Side-chain substitutions in a minibinder against a Frankia transcriptional regulator

The binder covered a mostly helical surface of an AfsR/SARP family transcriptional regulator from Frankia, where basic side chains lay among hydrophobic ones.

Target sequence: MADGYDFDRCRFDDLYRAGRTAAARRDAEAASRLLGQALREWRGPALADVKRGSLSAPHVMALEEARLHATELRIEADLALGRHHELVPELEDLISLHPMHDLHAQLMVAHSRSGHPKRAASVFRRLRSTLIDTMGIEPTFRTSNLMRAILAGSDLLLGDRWESSPQAFRQGTGRQLTRAR

Starting binder, 70 residues: MDEDDEAKINEFLDVIADPKVEFSSEEEEKAEALAQDYGLDDLVDFDRLRAMSDDELFDVAREVVRRLEQ

At the start, the binder's first helix met the target's Phe124, Ser144, Asn145 and Arg148, while its fourth covered the target's Pro117, Ala121 and Leu151. Below, residues numbered above 100 belong to the target and the rest to the binder. The interfaces were computer models, and every effect on binding was predicted from them rather than measured. Each round altered the best design so far, called the parent, which changed only when a substitution improved on it.

Round 1. Tyrosine was put in place of Asp55, a fourth-helix residue that grazed the target's Lys118. This was predicted to weaken binding greatly. The variant could not be placed reliably on the target, so any explanation is tentative, but it had lost a negative charge near a lysine.

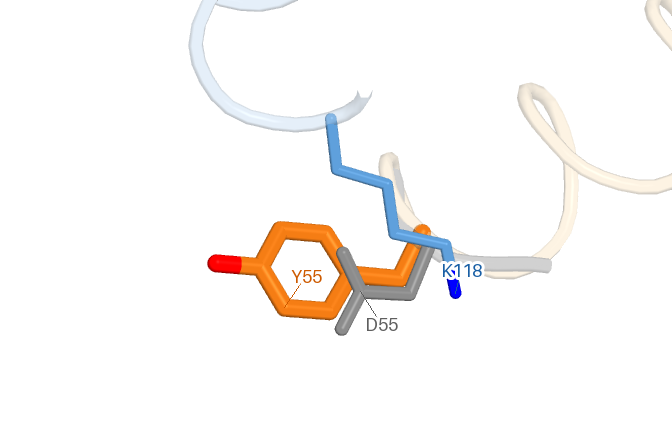
Tyrosine in place of Asp55, overlaid on the parent's pose near Lys118, with the old side chain gray, the new one orange and target residues blue. Here and below, any dashes link polar atoms that lie close in one sampled model; only those that persist from model to model count as bonds in the text.

Round 2. Isoleucine went in place of Val65, which rested against the target's Arg148, Leu151 and Ala152. The prediction was for much weaker binding. No dependable bound arrangement emerged; perhaps the site had no room for one more carbon.

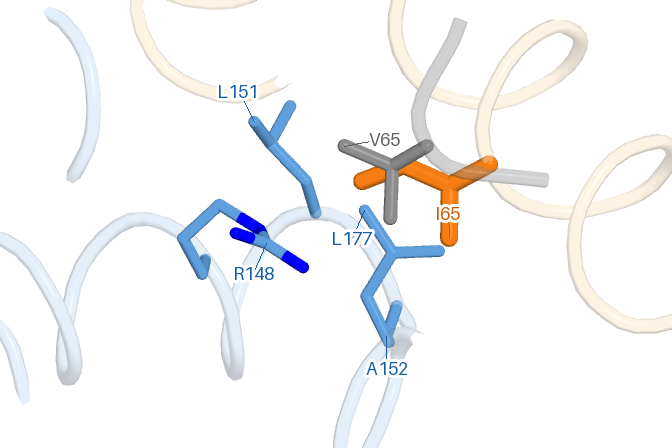
Isoleucine in place of Val65, with the target's Arg148, Leu151, Ala152 and Leu177.

Round 3. The substitution was asparagine in place of Asp14, which touched the target's Phe124, hydrogen-bonded to Ser144 and lay near the similarly charged Glu138. It was predicted to strengthen binding and was carried forward. Asn14 kept the Phe124 and Ser144 interactions and added contact with Arg128, including a backbone hydrogen bond. The neutral amide probably relieved repulsion while preserving shape.

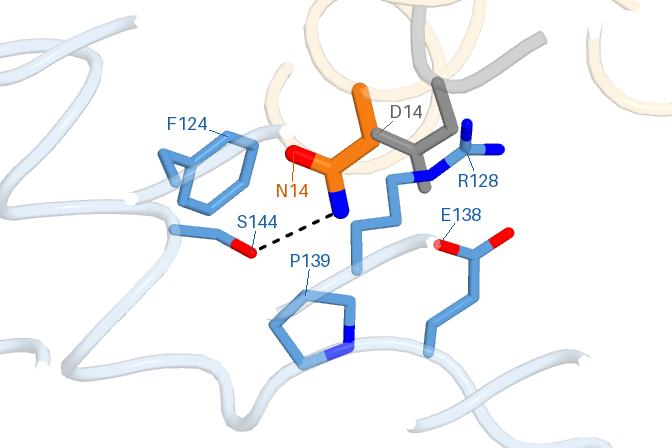
Asparagine in place of Asp14, with the target's Phe124, Arg128, Glu138 and Ser144.

Round 4. Glutamate was tried in place of Tyr38, a second-helix residue with no consistent target contact. Predicted binding stayed about the same. Glu38 also found no lasting partner, suggesting a position outside the interface.

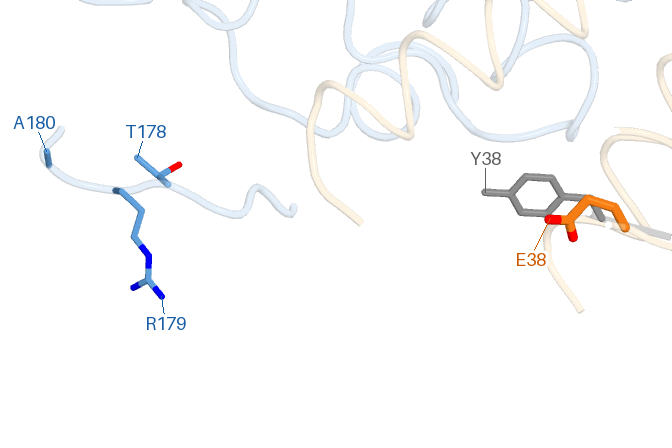
Glutamate in place of Tyr38, with the target's Thr178, Arg179 and Ala180.

Round 5. Glutamine stood in place of Leu13, which lay against the target's Arg148 from the first helix. This was predicted to be very harmful. Gln13 still touched Arg148, but an arginine's hydrocarbon stem may suit a nonpolar neighbor better than an amide.

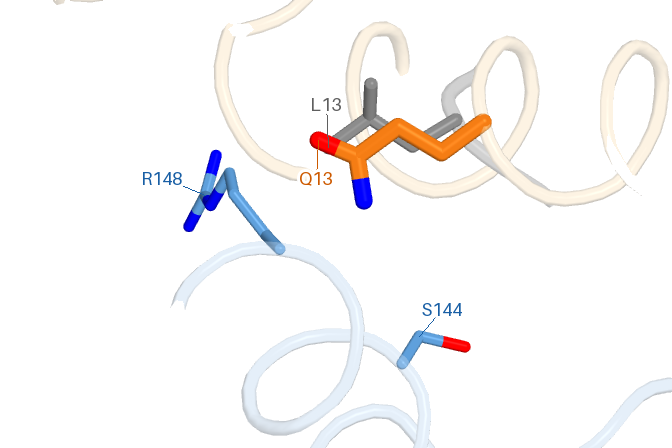
Glutamine in place of Leu13, with the target's Ser144 and Arg148.

Round 6. Isoleucine was put in place of Tyr38, which again had no regular partner on the target. The substitution was predicted to be harmless, though without benefit. Like glutamate, isoleucine stayed clear of the target, which likely explains the tolerance of such different chemistries.

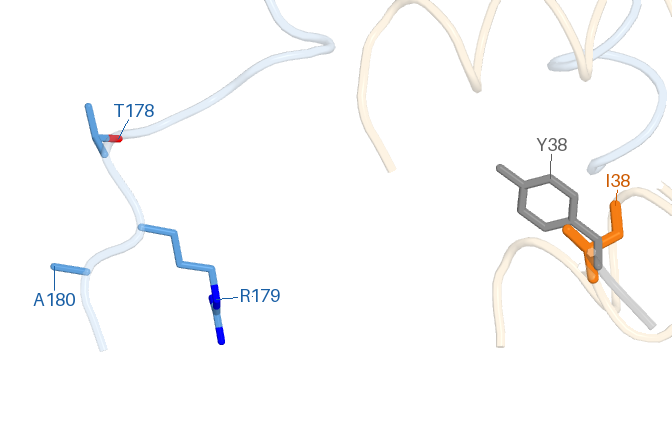
Isoleucine in place of Tyr38, with the target's Thr178, Arg179 and Ala180.

Round 7. Glutamine went in place of Glu11, a first-helix residue lacking any persistent target contact. Binding was predicted to strengthen, and this variant became the parent. Gln11 touched and hydrogen-bonded to the target's Glu138. As at position 14, removing a negative charge near that glutamate was a plausible cause.

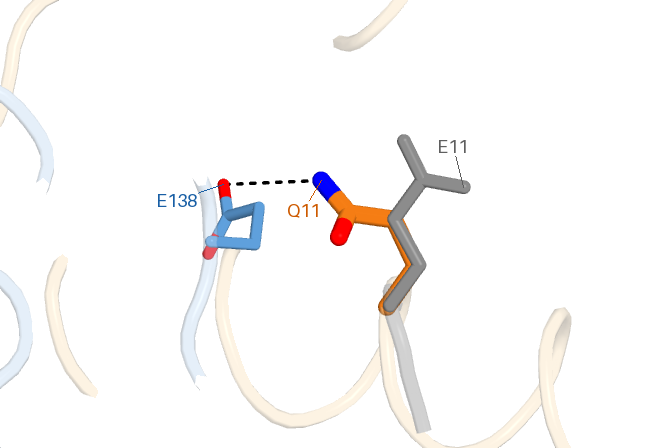
Glutamine in place of Glu11, with the target's Glu138.

Round 8. Aspartate was tried in place of Phe58, whose ring contacted the target's Pro117, Lys118, Ala121 and Leu151. A large weakening of binding was predicted. The models gave no trustworthy placement, presumably because a small, charged side chain could not cover this mostly nonpolar patch.

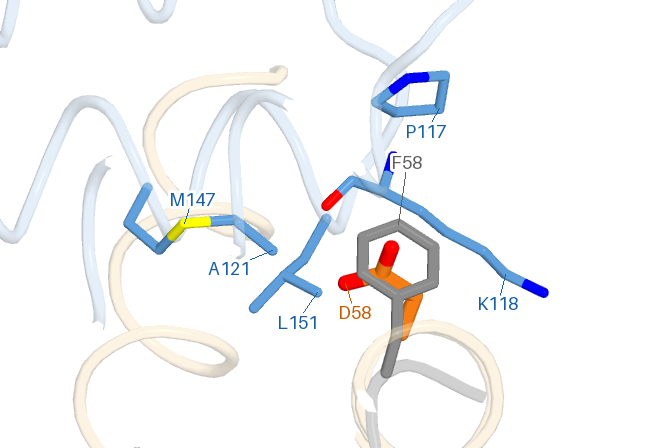
Aspartate in place of Phe58, overlaid on the parent's pose with the target's Pro117, Lys118, Ala121 and Leu151.

Round 9. The substitution was methionine in place of Arg62, which hydrogen-bonded to the backbone of the target's Leu151. It was predicted to weaken binding sharply. Met62 only brushed Leu151, and its side chain could not donate that bond, a likely part of the cost. Elsewhere, Gln11 lost Glu138, while Asn14 regained a Ser144 hydrogen bond absent from the parent.

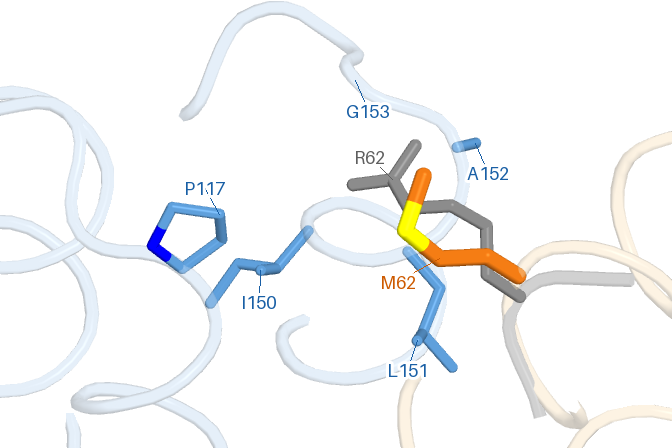
Methionine in place of Arg62, with the target's Pro117, Ile150, Leu151 and Ala152.

Round 10. Phenylalanine stood in place of Gln11, which touched and hydrogen-bonded to the target's Glu138. Little change in binding was predicted. The ring merely skimmed Glu138, so the hydrogen bond appeared dispensable.

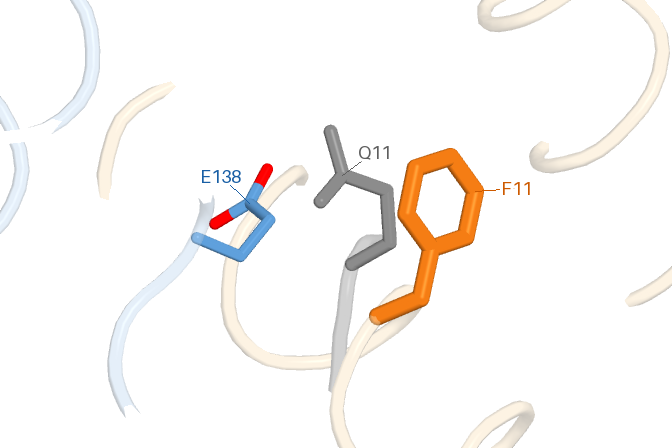
Phenylalanine in place of Gln11, with the target's Glu138.

Round 11. Glutamate went in place of Asp54, which lay against the target's Arg125 in a salt bridge. This was predicted to be harmful. Glu54 kept both interactions, but Ile9 lost contact with Arg148 and Gln11 with Glu138. The longer side chain may have nudged the first helix out of position from a distance.

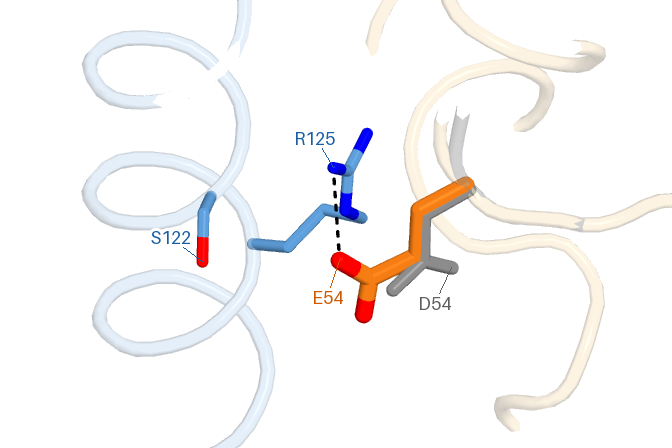
Glutamate in place of Asp54, with the parent overlaid on the variant's pose near the target's Ser122 and Arg125.

Round 12. Glutamate was put in place of Asp18, a loop residue that touched the target's Arg125 and formed a salt bridge with Arg128. Binding was predicted to be far weaker. The bridge survived, but the Arg125 contact disappeared, as did Gln11's interactions with Glu138. Length seemed to matter here as well as charge.

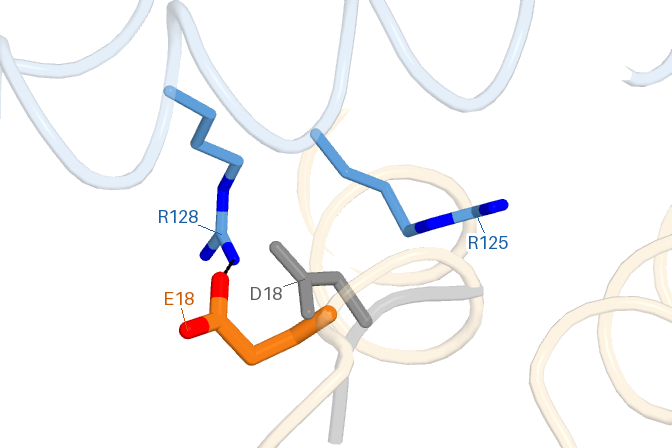
Glutamate in place of Asp18, with the target's Arg125 and Arg128.

Round 13. Glycine was tried in place of Gln11, the hydrogen-bonding partner of the target's Glu138. The predicted effect was neutral. Gly11 had no sustained contact, yet did about as well as glutamine or phenylalanine. This supported the inference that round 7 had helped mainly by removing a charge.

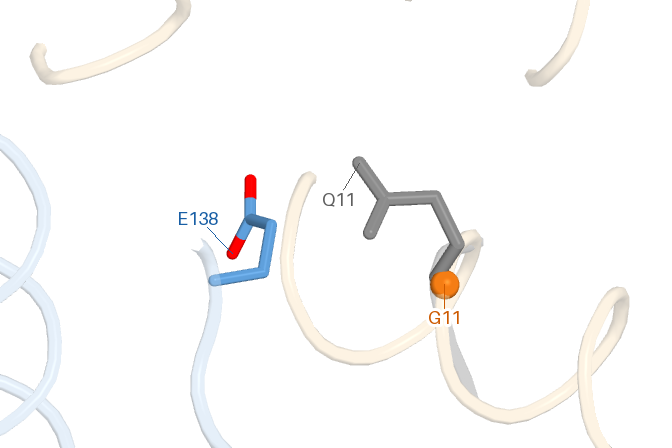
Glycine in place of Gln11, with the target's Glu138.

Round 14. Leucine went in place of Ala17, which only just reached the target's Arg125 from the first helix. It was predicted to be helpful and joined the parent. Leu17 nestled against Phe124, Met147 and Leu151 and made a backbone hydrogen bond with Arg125. The binder shifted, bringing Leu13 onto Leu151 and breaking Arg62's hydrogen bond. Covering more hydrophobic surface probably outweighed that loss.

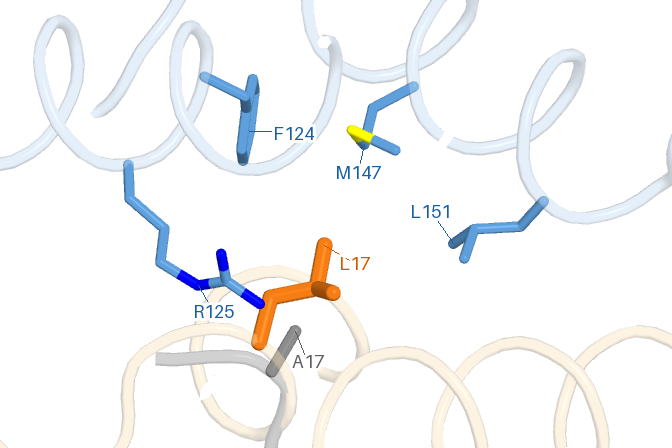
Leucine in place of Ala17, with the target's Phe124, Arg125, Met147 and Leu151.

Round 15. Aspartate stood in place of Glu69, which in this parent had only slight contact with the target's Ala152. Predicted binding hardly moved. Asp69 grazed Arg148 and Ala152, suggesting a peripheral role. Asp18 lost its salt bridge with Arg128, and the contacts did not explain why that cost so little.

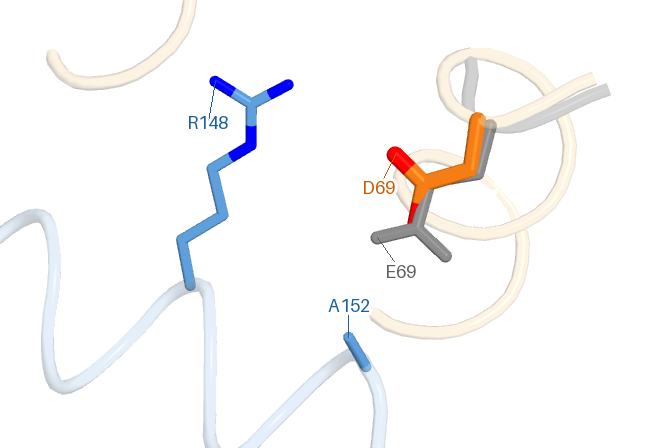
Aspartate in place of Glu69, with the target's Arg148 and Ala152.

Round 16. Glutamate was put in place of Asp5, which made no stable target contact from early in the first helix. No real gain or loss was predicted. Glu5 formed a salt bridge with the target's Arg179, but such a pair near the chain ends may be too exposed and mobile to add much.

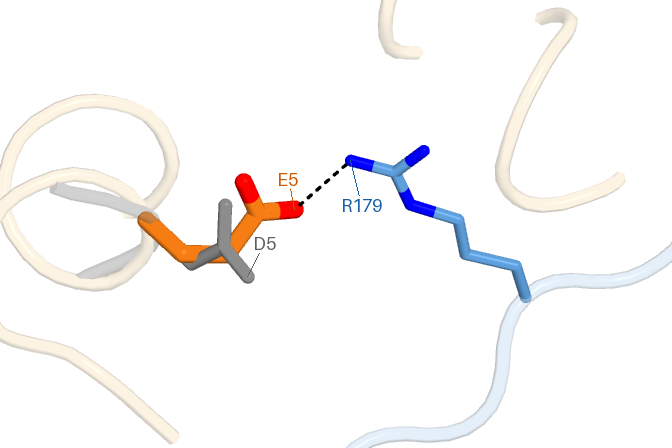
Glutamate in place of Asp5, with the parent overlaid on the variant's pose near the target's Arg179.

Round 17. The substitution was tryptophan in place of Leu13, which now touched the target's Arg148 and Leu151. It was predicted to weaken binding severely. Trp13 retained only Arg148, and Leu17 lost its backbone hydrogen bond with Arg125. Together with round 5, this suggested that the site needed leucine's size as well as its nonpolar character.

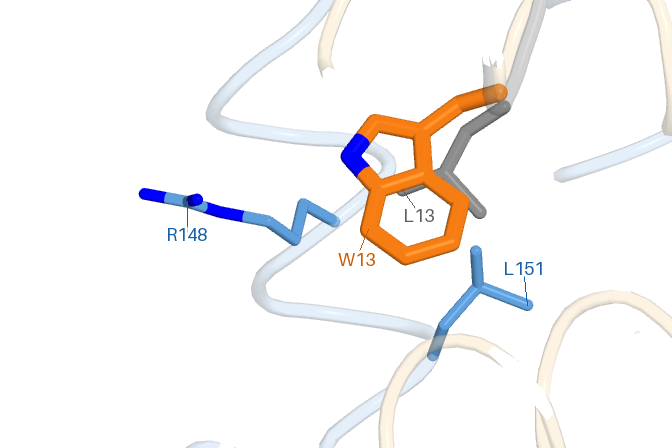
Tryptophan in place of Leu13, with the target's Arg148 and Leu151.

Round 18. Tyrosine was again tried in place of Asp55, which now rested against the target's Lys118. Binding was predicted to weaken, though less drastically than in round 1. Tyr55 kept the contact, and Asn10 gained a hydrogen bond to Arg148. Neither explained the decline, but losing a negative charge beside the lysine would fit both rounds.

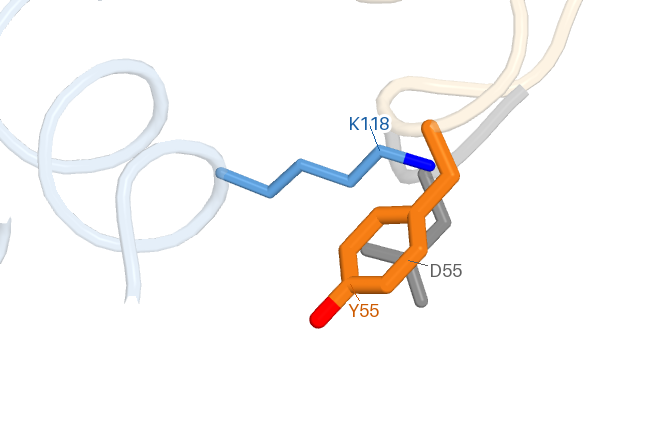
Tyrosine in place of Asp55, with the target's Lys118.

The best design was the one from round 14, with glutamine in place of Glu11, asparagine in place of Asp14 and leucine in place of Ala17. It was predicted to bind far better than the starting design, and its interface was modelled with confidence.

Final binder: MDEDDEAKINQFLNVILDPKVEFSSEEEEKAEALAQDYGLDDLVDFDRLRAMSDDELFDVAREVVRRLEQ

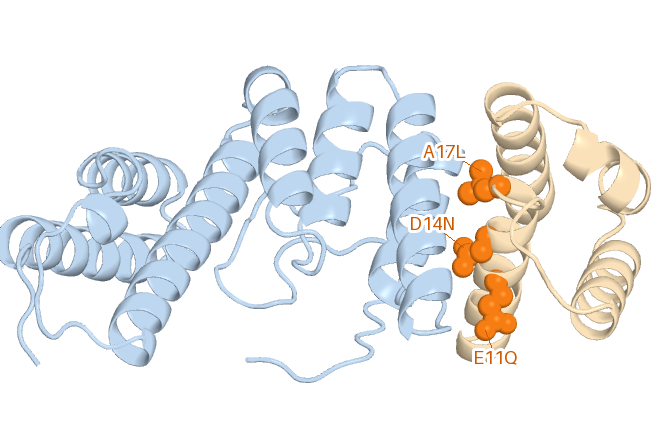
The final complex, with the target pale blue, the binder pale orange and the side chains that differ from the start as orange spheres.

The predictions favored a closely fitted hydrophobic center around the target's Leu151, built from the binder's Leu13, Leu17, Phe58 and Val65, with Leu17 also reaching Phe124 and Met147. Around it, they favored short acidic side chains: Asp18 facing the target's Arg128, Asp54 facing Arg125 and Asp55 beside Lys118. Near the target's Glu138, uncharged residues did better than acids, with asparagine at position 14 and a range of options at 11. Arginine was preferred to methionine at 62, although that was tested before the binder shifted. Positions 5, 38 and 69 tolerated the substitutions tried. The changes to avoid, by these predictions, were polar residues at 13 or 58, extra bulk at 13, 55 or 65, and longer acids at 18 or 54.